# Tuning a nanobody against a bacterial oxidoreductase domain

The target is a bacterial protein containing a pyruvate/ketoisovalerate oxidoreductase catalytic domain. The site is a largely helical surface with adjoining loops, toward the end of its chain.

Target sequence: MKKEIIFFGKGGQGLGVMGKILALSAILEGKEVSSSPSYGGEVTGGLSQSEVIVSDEKIDFPTVLEPDILIIFSQMAIPKTKNKIMIFYDPDLIDAGKLSKNHELIPVPATKMAMEISGERSIANMIMLGAVIAKTQMVKPESIIKIIHEELKGKNPELNEKAFMEGFRLR

Starting nanobody: QVQLVESGGGLVQVGGSLRLSCVVSGSIDFILLIGWYRQAPGKRREMVADITYSGLANYAGSVKGRFTISRDNAKKTSYLQMNNVKPEDTGVYYCRLFYYDDYWGQGTQVTVSS

Structure prediction before any mutation:
Amino acid sequence: MKKEIIFFGKGGQGLGVMGKILALSAILEGKEVSSSPSYGGEVTGGLSQSEVIVSDEKIDFPTVLEPDILIIFSQMAIPKTKNKIMIFYDPDLIDAGKLSKNHELIPVPATKMAMEISGERSIANMIMLGAVIAKTQMVKPESIIKIIHEELKGKNPELNEKAFMEGFRLR
Amino acid sequence: QVQLVESGGGLVQVGGSLRLSCVVSGSIDFILLIGWYRQAPGKRREMVADITYSGLANYAGSVKGRFTISRDNAKKTSYLQMNNVKPEDTGVYYCRLFYYDDYWGQGTQVTVSS
């Protein structure tokens, strides 16, 4: 198995955290991983992306060339791809009518769910990650939960675990 | 390969208490989100409570303050403590395990009598 993932959005939407948790979870499982924390992360309020490669085999090229999976939190300047891919999007942030219908489009109401669960949008990234893991099965959900508790100490890891599980159960 | 077995159901008087147990067994060692559901005669199956691995619980409004969900991860067991039961709590109570495949128990009957 090899999966190339882009998390795309704006600075402050937790794209780096999503990528880091996924990468560390894959490492915990003994998989080969390449992770780029964020392109354009210096642009406050601007467009940003995080890239992760997860593979059962050695990774010769540590940069995402053609993503298999795209997770989007911003409508503007969405990365173009040559091939049909899987696109996870938040319908509160993304107008699906502007997305190419050649792709597999997966709506995840992460912002709405975050507001219902906690009144805070900050856990929307964990809800989205839950839906991605449930659909793609690229790592075990228990690995994600362990890493959430390690990486989000002092940032309410219990709520982030709940957020992840609420996204995971959408499947 | 994965089995959920509920126990502790039975007849209970209005205002009384009952404790349900759900034991998870088989080829799964890490129990994720686990929940309790119930189905009254002629009604849809509805969520009662669920609880995350780390112990964060969520309740249906109709049982909040009266029921308590808990879990013992070492024993792969969830408990539903039902206090101050009402006639509308009558039904079959099911345990549900969330994973890639959903797993359900066979259910345990709870009957609340006056």

All structures and binding effects described here come from computer prediction rather than laboratory testing. Numbering is sequential, not an antibody scheme: residues up to 114 mentioned here are the binder's, and higher numbers are the target's. Each round modifies the current lead, the best design so far.

## Round 1: CDR1 and CDR3

Does binding get worse or better with Leu32Thr + Tyr99Asp? Much worse, the prediction says, and no reliable binding position emerges. In the lead, both residues rest against the target's Pro141 and Glu142, and Tyr99 hydrogen-bonds to Glu142. The replacements shed nonpolar surface and could bring two acids together, though neither can be blamed alone.

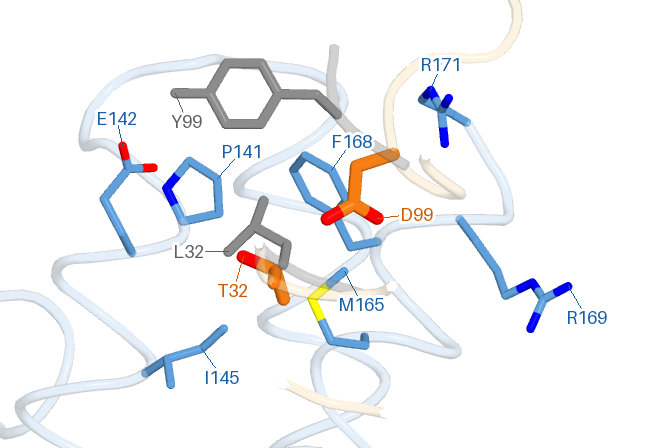
Leu32Thr + Tyr99Asp overlaid on the lead's pose near Pro141 and Glu142, with old side chains gray, new ones orange and target residues blue. These views use one predicted model apiece and draw its polar contacts as dashes; the discussion ignores those that don't recur across predictions.

## Round 2: CDR2

Could Tyr53Lys + Leu56Phe cost the binder some grip? Yes, the predicted grip loosens drastically, leaving the pose uncertain. The lead's Tyr53 bonds to the target's Glu161 through its backbone, while Leu56 lies against Glu158 and Lys162. Phenylalanine may be too bulky there, or lysine may unsettle the loop.

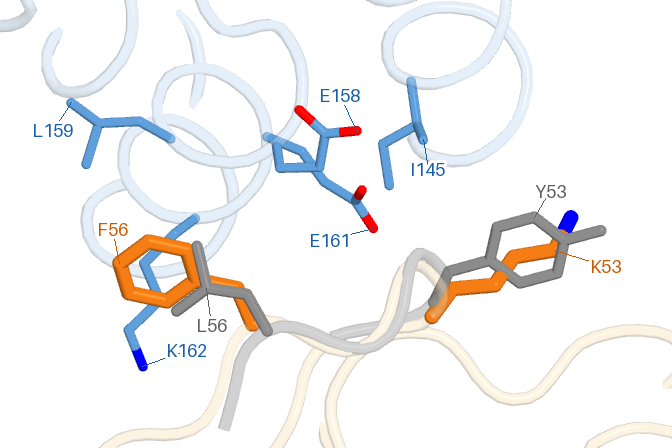
Tyr53Lys + Leu56Phe beside the target's Glu158, Glu161 and Lys162.

## Round 3: CDR3

Should Tyr100Phe bind worse than the current lead? No, it is expected to bind better, and it becomes the lead. Removing the hydroxyl sacrifices a hydrogen bond to the backbone of the target's Val139. The ring, however, keeps Gln137, Pro141 and Phe168 and now reaches Ile133 and Ala134, while the backbone bond to Arg171 survives. This mostly hydrophobic pocket apparently prefers a plain ring.

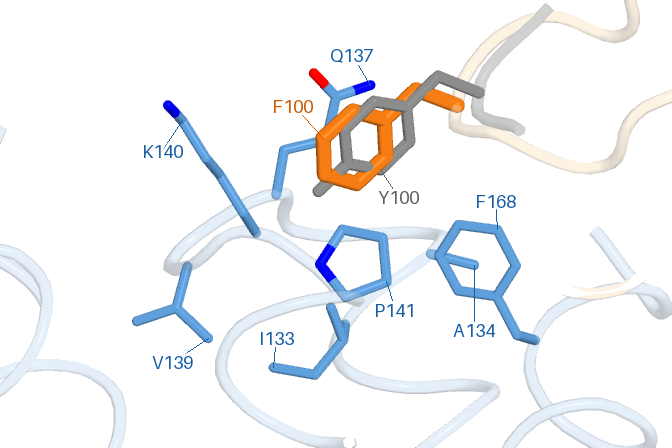
Tyr100Phe among the target's Ile133, Ala134, Val139, Pro141 and Phe168.

## Round 4: CDR2 and CDR3

Which way does binding move with Tyr53Pro + Asp102Ser? Downward, most likely. Proline has no amide hydrogen, and position 53 now touches the target's Glu161 without its backbone bond. Ser102 gives up the salt bridge to Arg171. A new hydrogen bond from the binder's Thr52 to Glu161 seemingly cannot compensate.

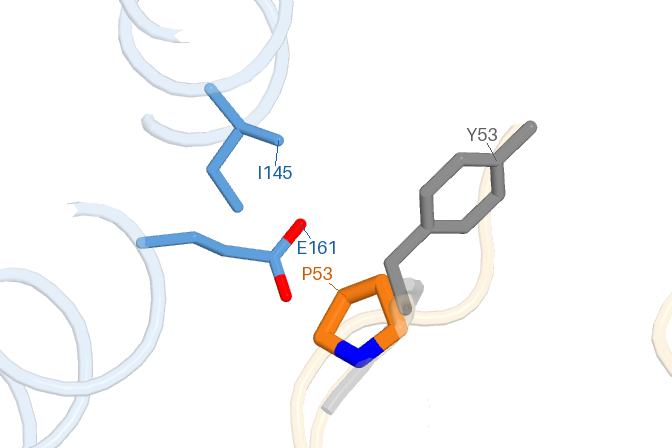
Tyr53Pro near the target's Ile145 and Glu161.

## Round 5: CDR1 and CDR2

Might Leu32Phe + Ser54Lys weaken the hold? Yes, severely in the model, which finds no convincing placement. The lead's Leu32 fits against the target's Pro141, Glu142 and Met165, where a ring may be crowded. Ser54 bonds to Glu161 through both backbone and side chain, a short-range arrangement that lysine may not reproduce despite its complementary charge.

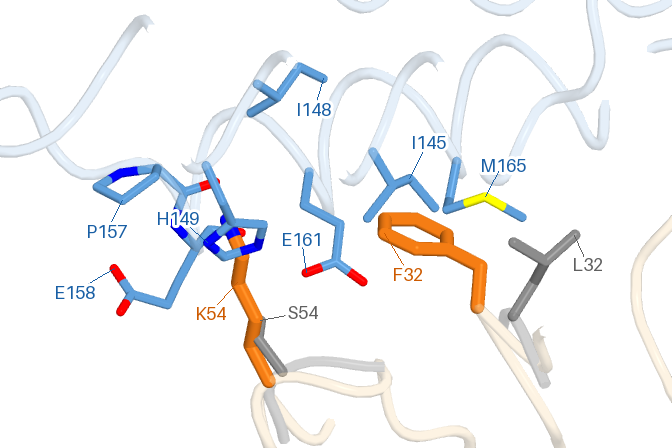
Leu32Phe + Ser54Lys overlaid on the lead's pose near Ile145, Glu161 and Met165.

## Round 6: CDR2

Would Thr52Ile + Asn58Ser bind less well than the current lead? No, predicted binding improves, and both replacements are carried forward. Thr52 lay against the target's Lys162, whereas Ile52 also covers Glu161 and Met165, probably using their nonpolar stretches. Ser58 hydrogen-bonds to Lys162, which Asn58 only grazed. Either could explain the gain, which comes although the binder's Phe30 loses Ile145 and Lys146.

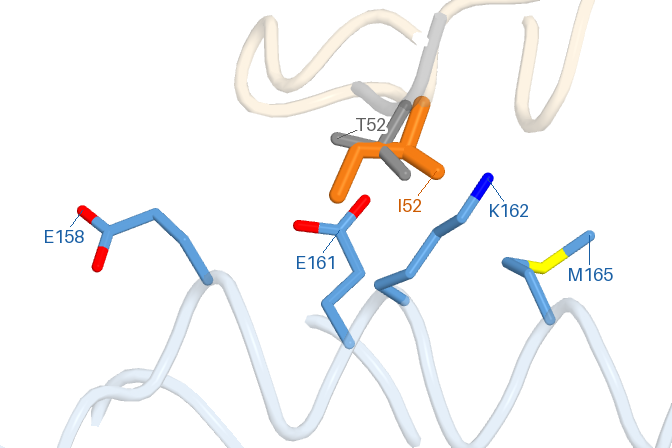
Thr52Ile beside the target's Glu161, Lys162 and Met165.

## Round 7: CDR1 and CDR2

Is binding better or worse with Phe30Leu + Tyr53Arg? Worse, by the prediction. Leu30 still touches the target's Glu142, and Arg53 keeps the backbone bond to Glu161 without adding a salt bridge. Such similar contacts leave the decline unexplained.

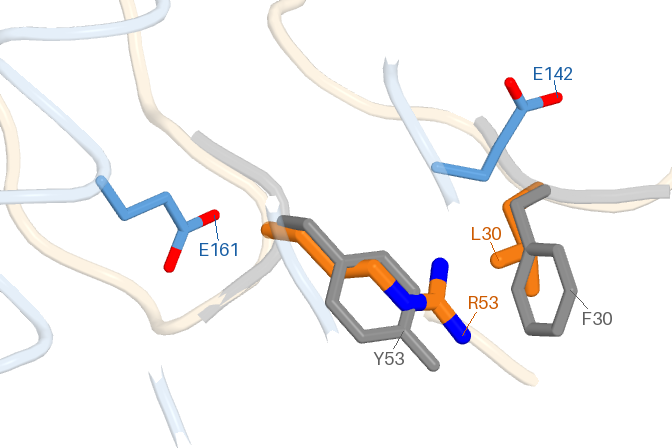
Phe30Leu + Tyr53Arg with the target's Glu142 and Glu161.

## Round 8: CDR2 and CDR3

Could Asp50His + Phe98Arg loosen the grip? Yes, the computed loss is large, and no dependable pose remains. The lead's Asp50 forms salt bridges with the target's Lys162 and Arg169, and Phe98 leans on Arg169. Removing an acid and adding a positive charge plausibly clashes with this basic patch.

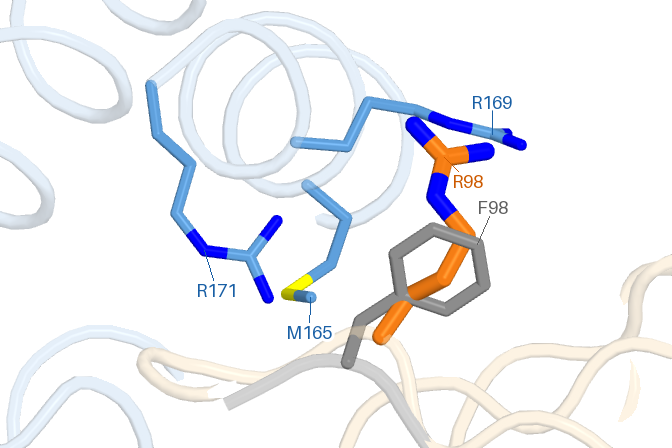
Phe98Arg overlaid on the lead's pose near Met165, Arg169 and Arg171.

## Round 9: CDR3

Should we expect Phe98Ile + Phe100Leu to bind worse than the current lead? Yes, it is predicted to fall behind. Ile98 keeps the target's Arg169 and adds Phe168. Leu100 retains only Gln137, losing the rest of the pocket and the backbone bond to Arg171, which makes it the likelier cause.

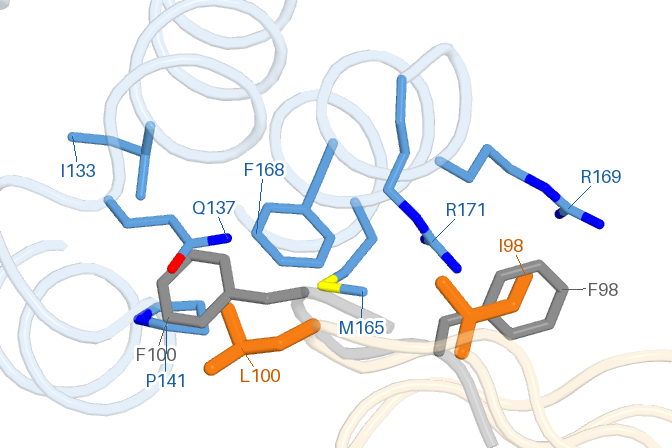
Phe98Ile + Phe100Leu near the target's Gln137, Phe168 and Arg169.

## Round 10: CDR2 and CDR3

What happens to binding with Ser54Thr + Phe100Lys? It is predicted to get far worse, with no trustworthy pose. Lysine would put a charge into the hydrophobic pocket that Phe100 fills, near the target's positive Arg171. Threonine keeps a hydroxyl for Glu161 but adds a methyl group, whose separate effect is unknown.

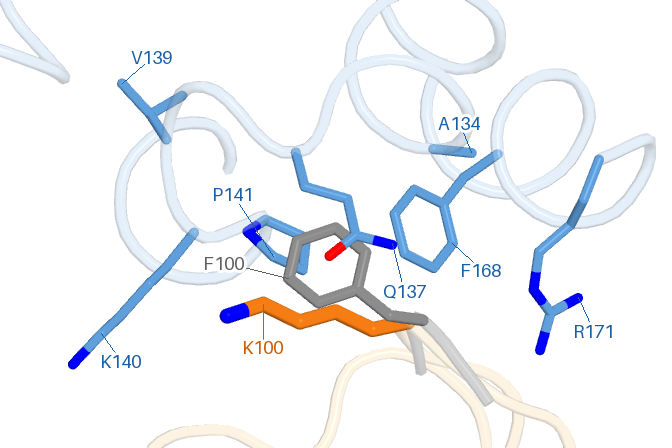
Phe100Lys overlaid on the lead's pose near Pro141, Phe168 and Arg171.

## Round 11: CDR1 and CDR3

Could Leu32Pro + Asp101Glu cost some grip? No, the modelled grip tightens, and this variant becomes the lead. Pro32 keeps the target's Pro141 and Met165 but releases Glu142, and the binder's Phe30 regains Ile145. Position 101 only brushes Arg171 with either acid. Proline may stiffen CDR1 in a useful shape, though this pair cannot separate the two effects.

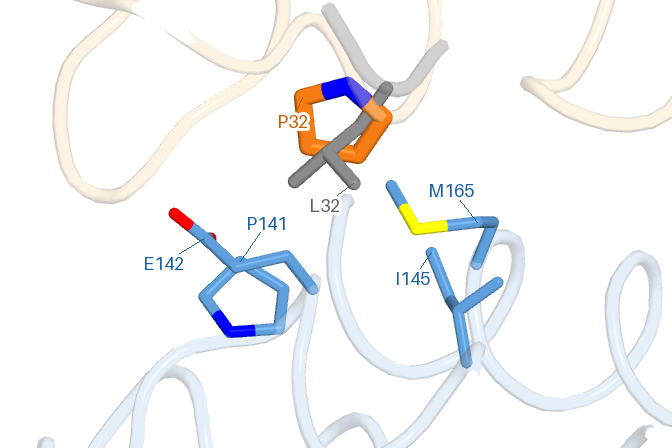
Leu32Pro facing the target's Pro141, Glu142, Ile145 and Met165.

## Round 12: CDR2

Should Ile52Arg bind worse than the current lead? Yes, far worse in the prediction, which cannot place it reliably. Ile52 nestles against the target's Glu161, Lys162 and Met165. Despite the nearby acids, arginine is probably too long and polar for that space, and Lys162 may repel it.

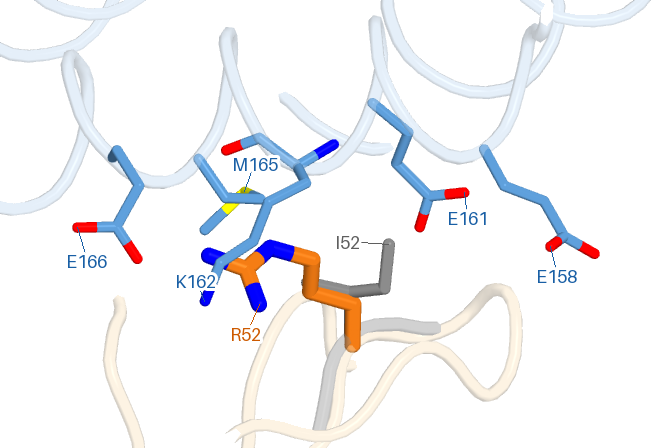
Ile52Arg overlaid on the lead's pose near Glu161, Lys162 and Met165.

## Round 13: CDR1

Does binding improve or decline with Pro32Ile? It declines, most likely. Ile32 keeps the target's Pro141 and Met165 and adds Glu142, Ile145 and Phe168, while the binder's Leu56 shifts from Lys162 to Glu158. Touching more is therefore no guarantee of a better prediction, and proline's compactness or rigidity may matter more.

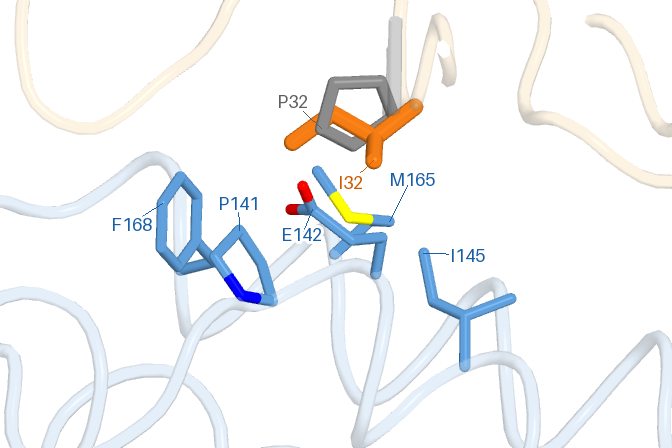
Pro32Ile among the target's Pro141, Ile145, Met165 and Phe168.

## Round 14: CDR3

Might Phe100Leu alone weaken the hold? Yes, the predicted hold slackens. Leucine merely skims the target's Gln137, Pro141 and Arg171, and the binder's Pro32 also loses Pro141. This supports the suspicion from round 9: a hydrophobic side chain seems insufficient without the ring's reach and flat shape.

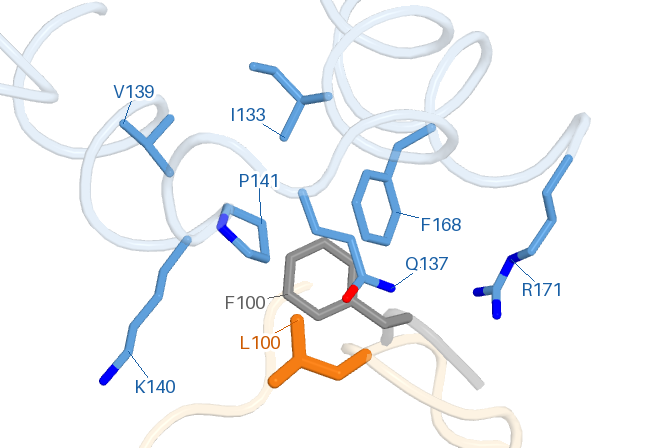
Phe100Leu near the target's Ile133, Gln137, Pro141 and Phe168.

## Round 15: CDR1 and CDR3

Would Leu33Trp + Phe98Glu bind less well than the current lead? Yes, it is expected to bind far less well. Trp33 touches the target's Met165 and Arg169, as leucine did, and Glu98 gains salt bridges to Arg169 and Arg171. But the binder's Asp50 and Asp102 lose their bridges to those arginines, and Pro32 loses Pro141. The acid may simply compete for partners, or tryptophan's bulk may shift the fit.

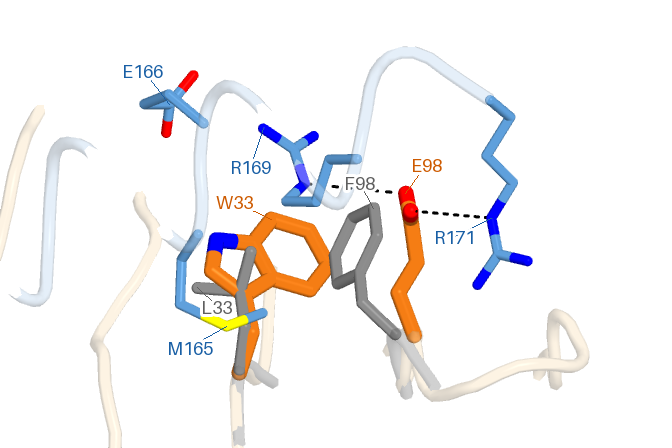
Leu33Trp + Phe98Glu beside the target's Met165, Arg169 and Arg171.

## Round 16: CDR1

Is binding stronger or weaker with Phe30His? Weaker, the model suggests. Histidine stays against the target's Glu142 but loses Ile145, presumably because a smaller, more polar ring suits that hydrophobic neighbour less well.

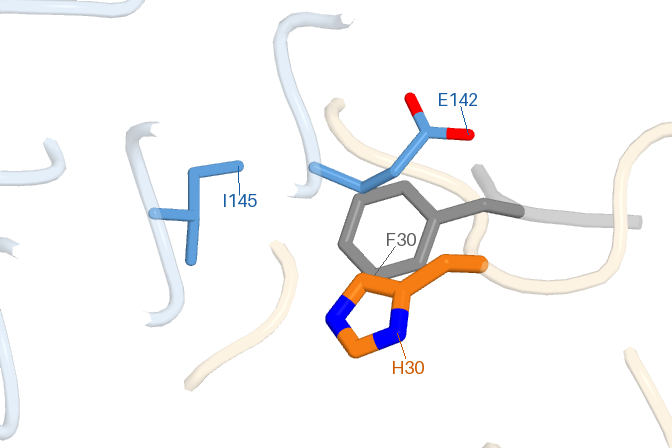
Phe30His next to the target's Glu142 and Ile145.

## Round 17: CDR2 and CDR3

Could Tyr53His + Phe100Ile cost the binder some grip? Yes, the computed grip loosens. His53 preserves the backbone bond to the target's Glu161, but Ile100 makes only glancing contact with Gln137, Phe168 and Arg171. The underfilled pocket is the likelier cause, as with leucine.

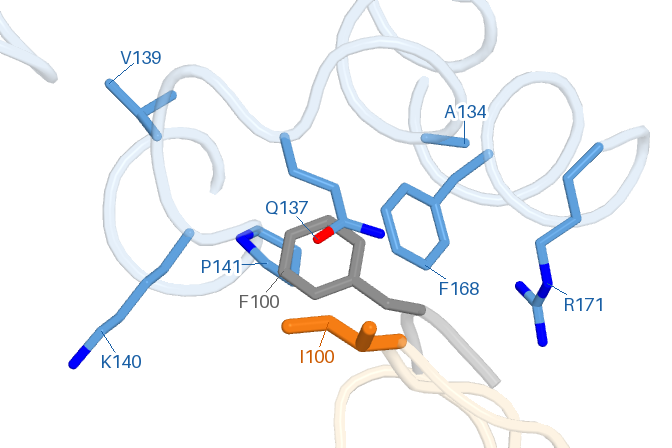
Phe100Ile near the target's Gln137, Phe168 and Arg171.

## What this target wants

The best design is the lead from round 11, carrying Leu32Pro + Thr52Ile + Asn58Ser + Tyr100Phe + Asp101Glu. It is predicted to bind far better than the starting nanobody, with a confidently modelled interface.

Final sequence: QVQLVESGGGLVQVGGSLRLSCVVSGSIDFIPLIGWYRQAPGKRREMVADIIYSGLASYAGSVKGRFTISRDNAKKTSYLQMNNVKPEDTGVYYCRLFYFEDYWGQGTQVTVSS

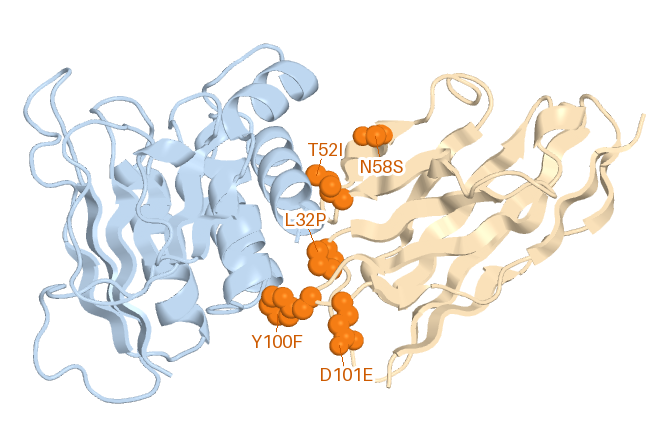
The final complex, with the target pale blue, the binder pale orange and side chains that differ from the start as orange spheres.

The predictions favor well-fitted nonpolar side chains on the binder: Phe100 in the pocket around the target's Ile133, Ala134, Pro141 and Phe168, Phe30 against Ile145, and compact Pro32 and Ile52 beside Met165. Single replacements support each of these choices.

The favored polar contacts rest on less direct evidence. The binder's Ser54 and the backbone of Tyr53 hold Glu161, Ser58 meets Lys162, and Tyr99 bonds to Glu142. Asp50 pairs with Lys162 and Arg169, and Asp102 with Arg171, while Leu33, Phe98 and framework Tyr37 surround Arg169.

The predictions disfavor leucine at 100, arginine at 52, isoleucine at 32 and histidine at 30. Paired replacements also suggest avoiding charges at 98, 99 and 100 and extra bulk at 32, 33, 54 and 56. On this surface, fit appears to count for more than added contacts or added charge.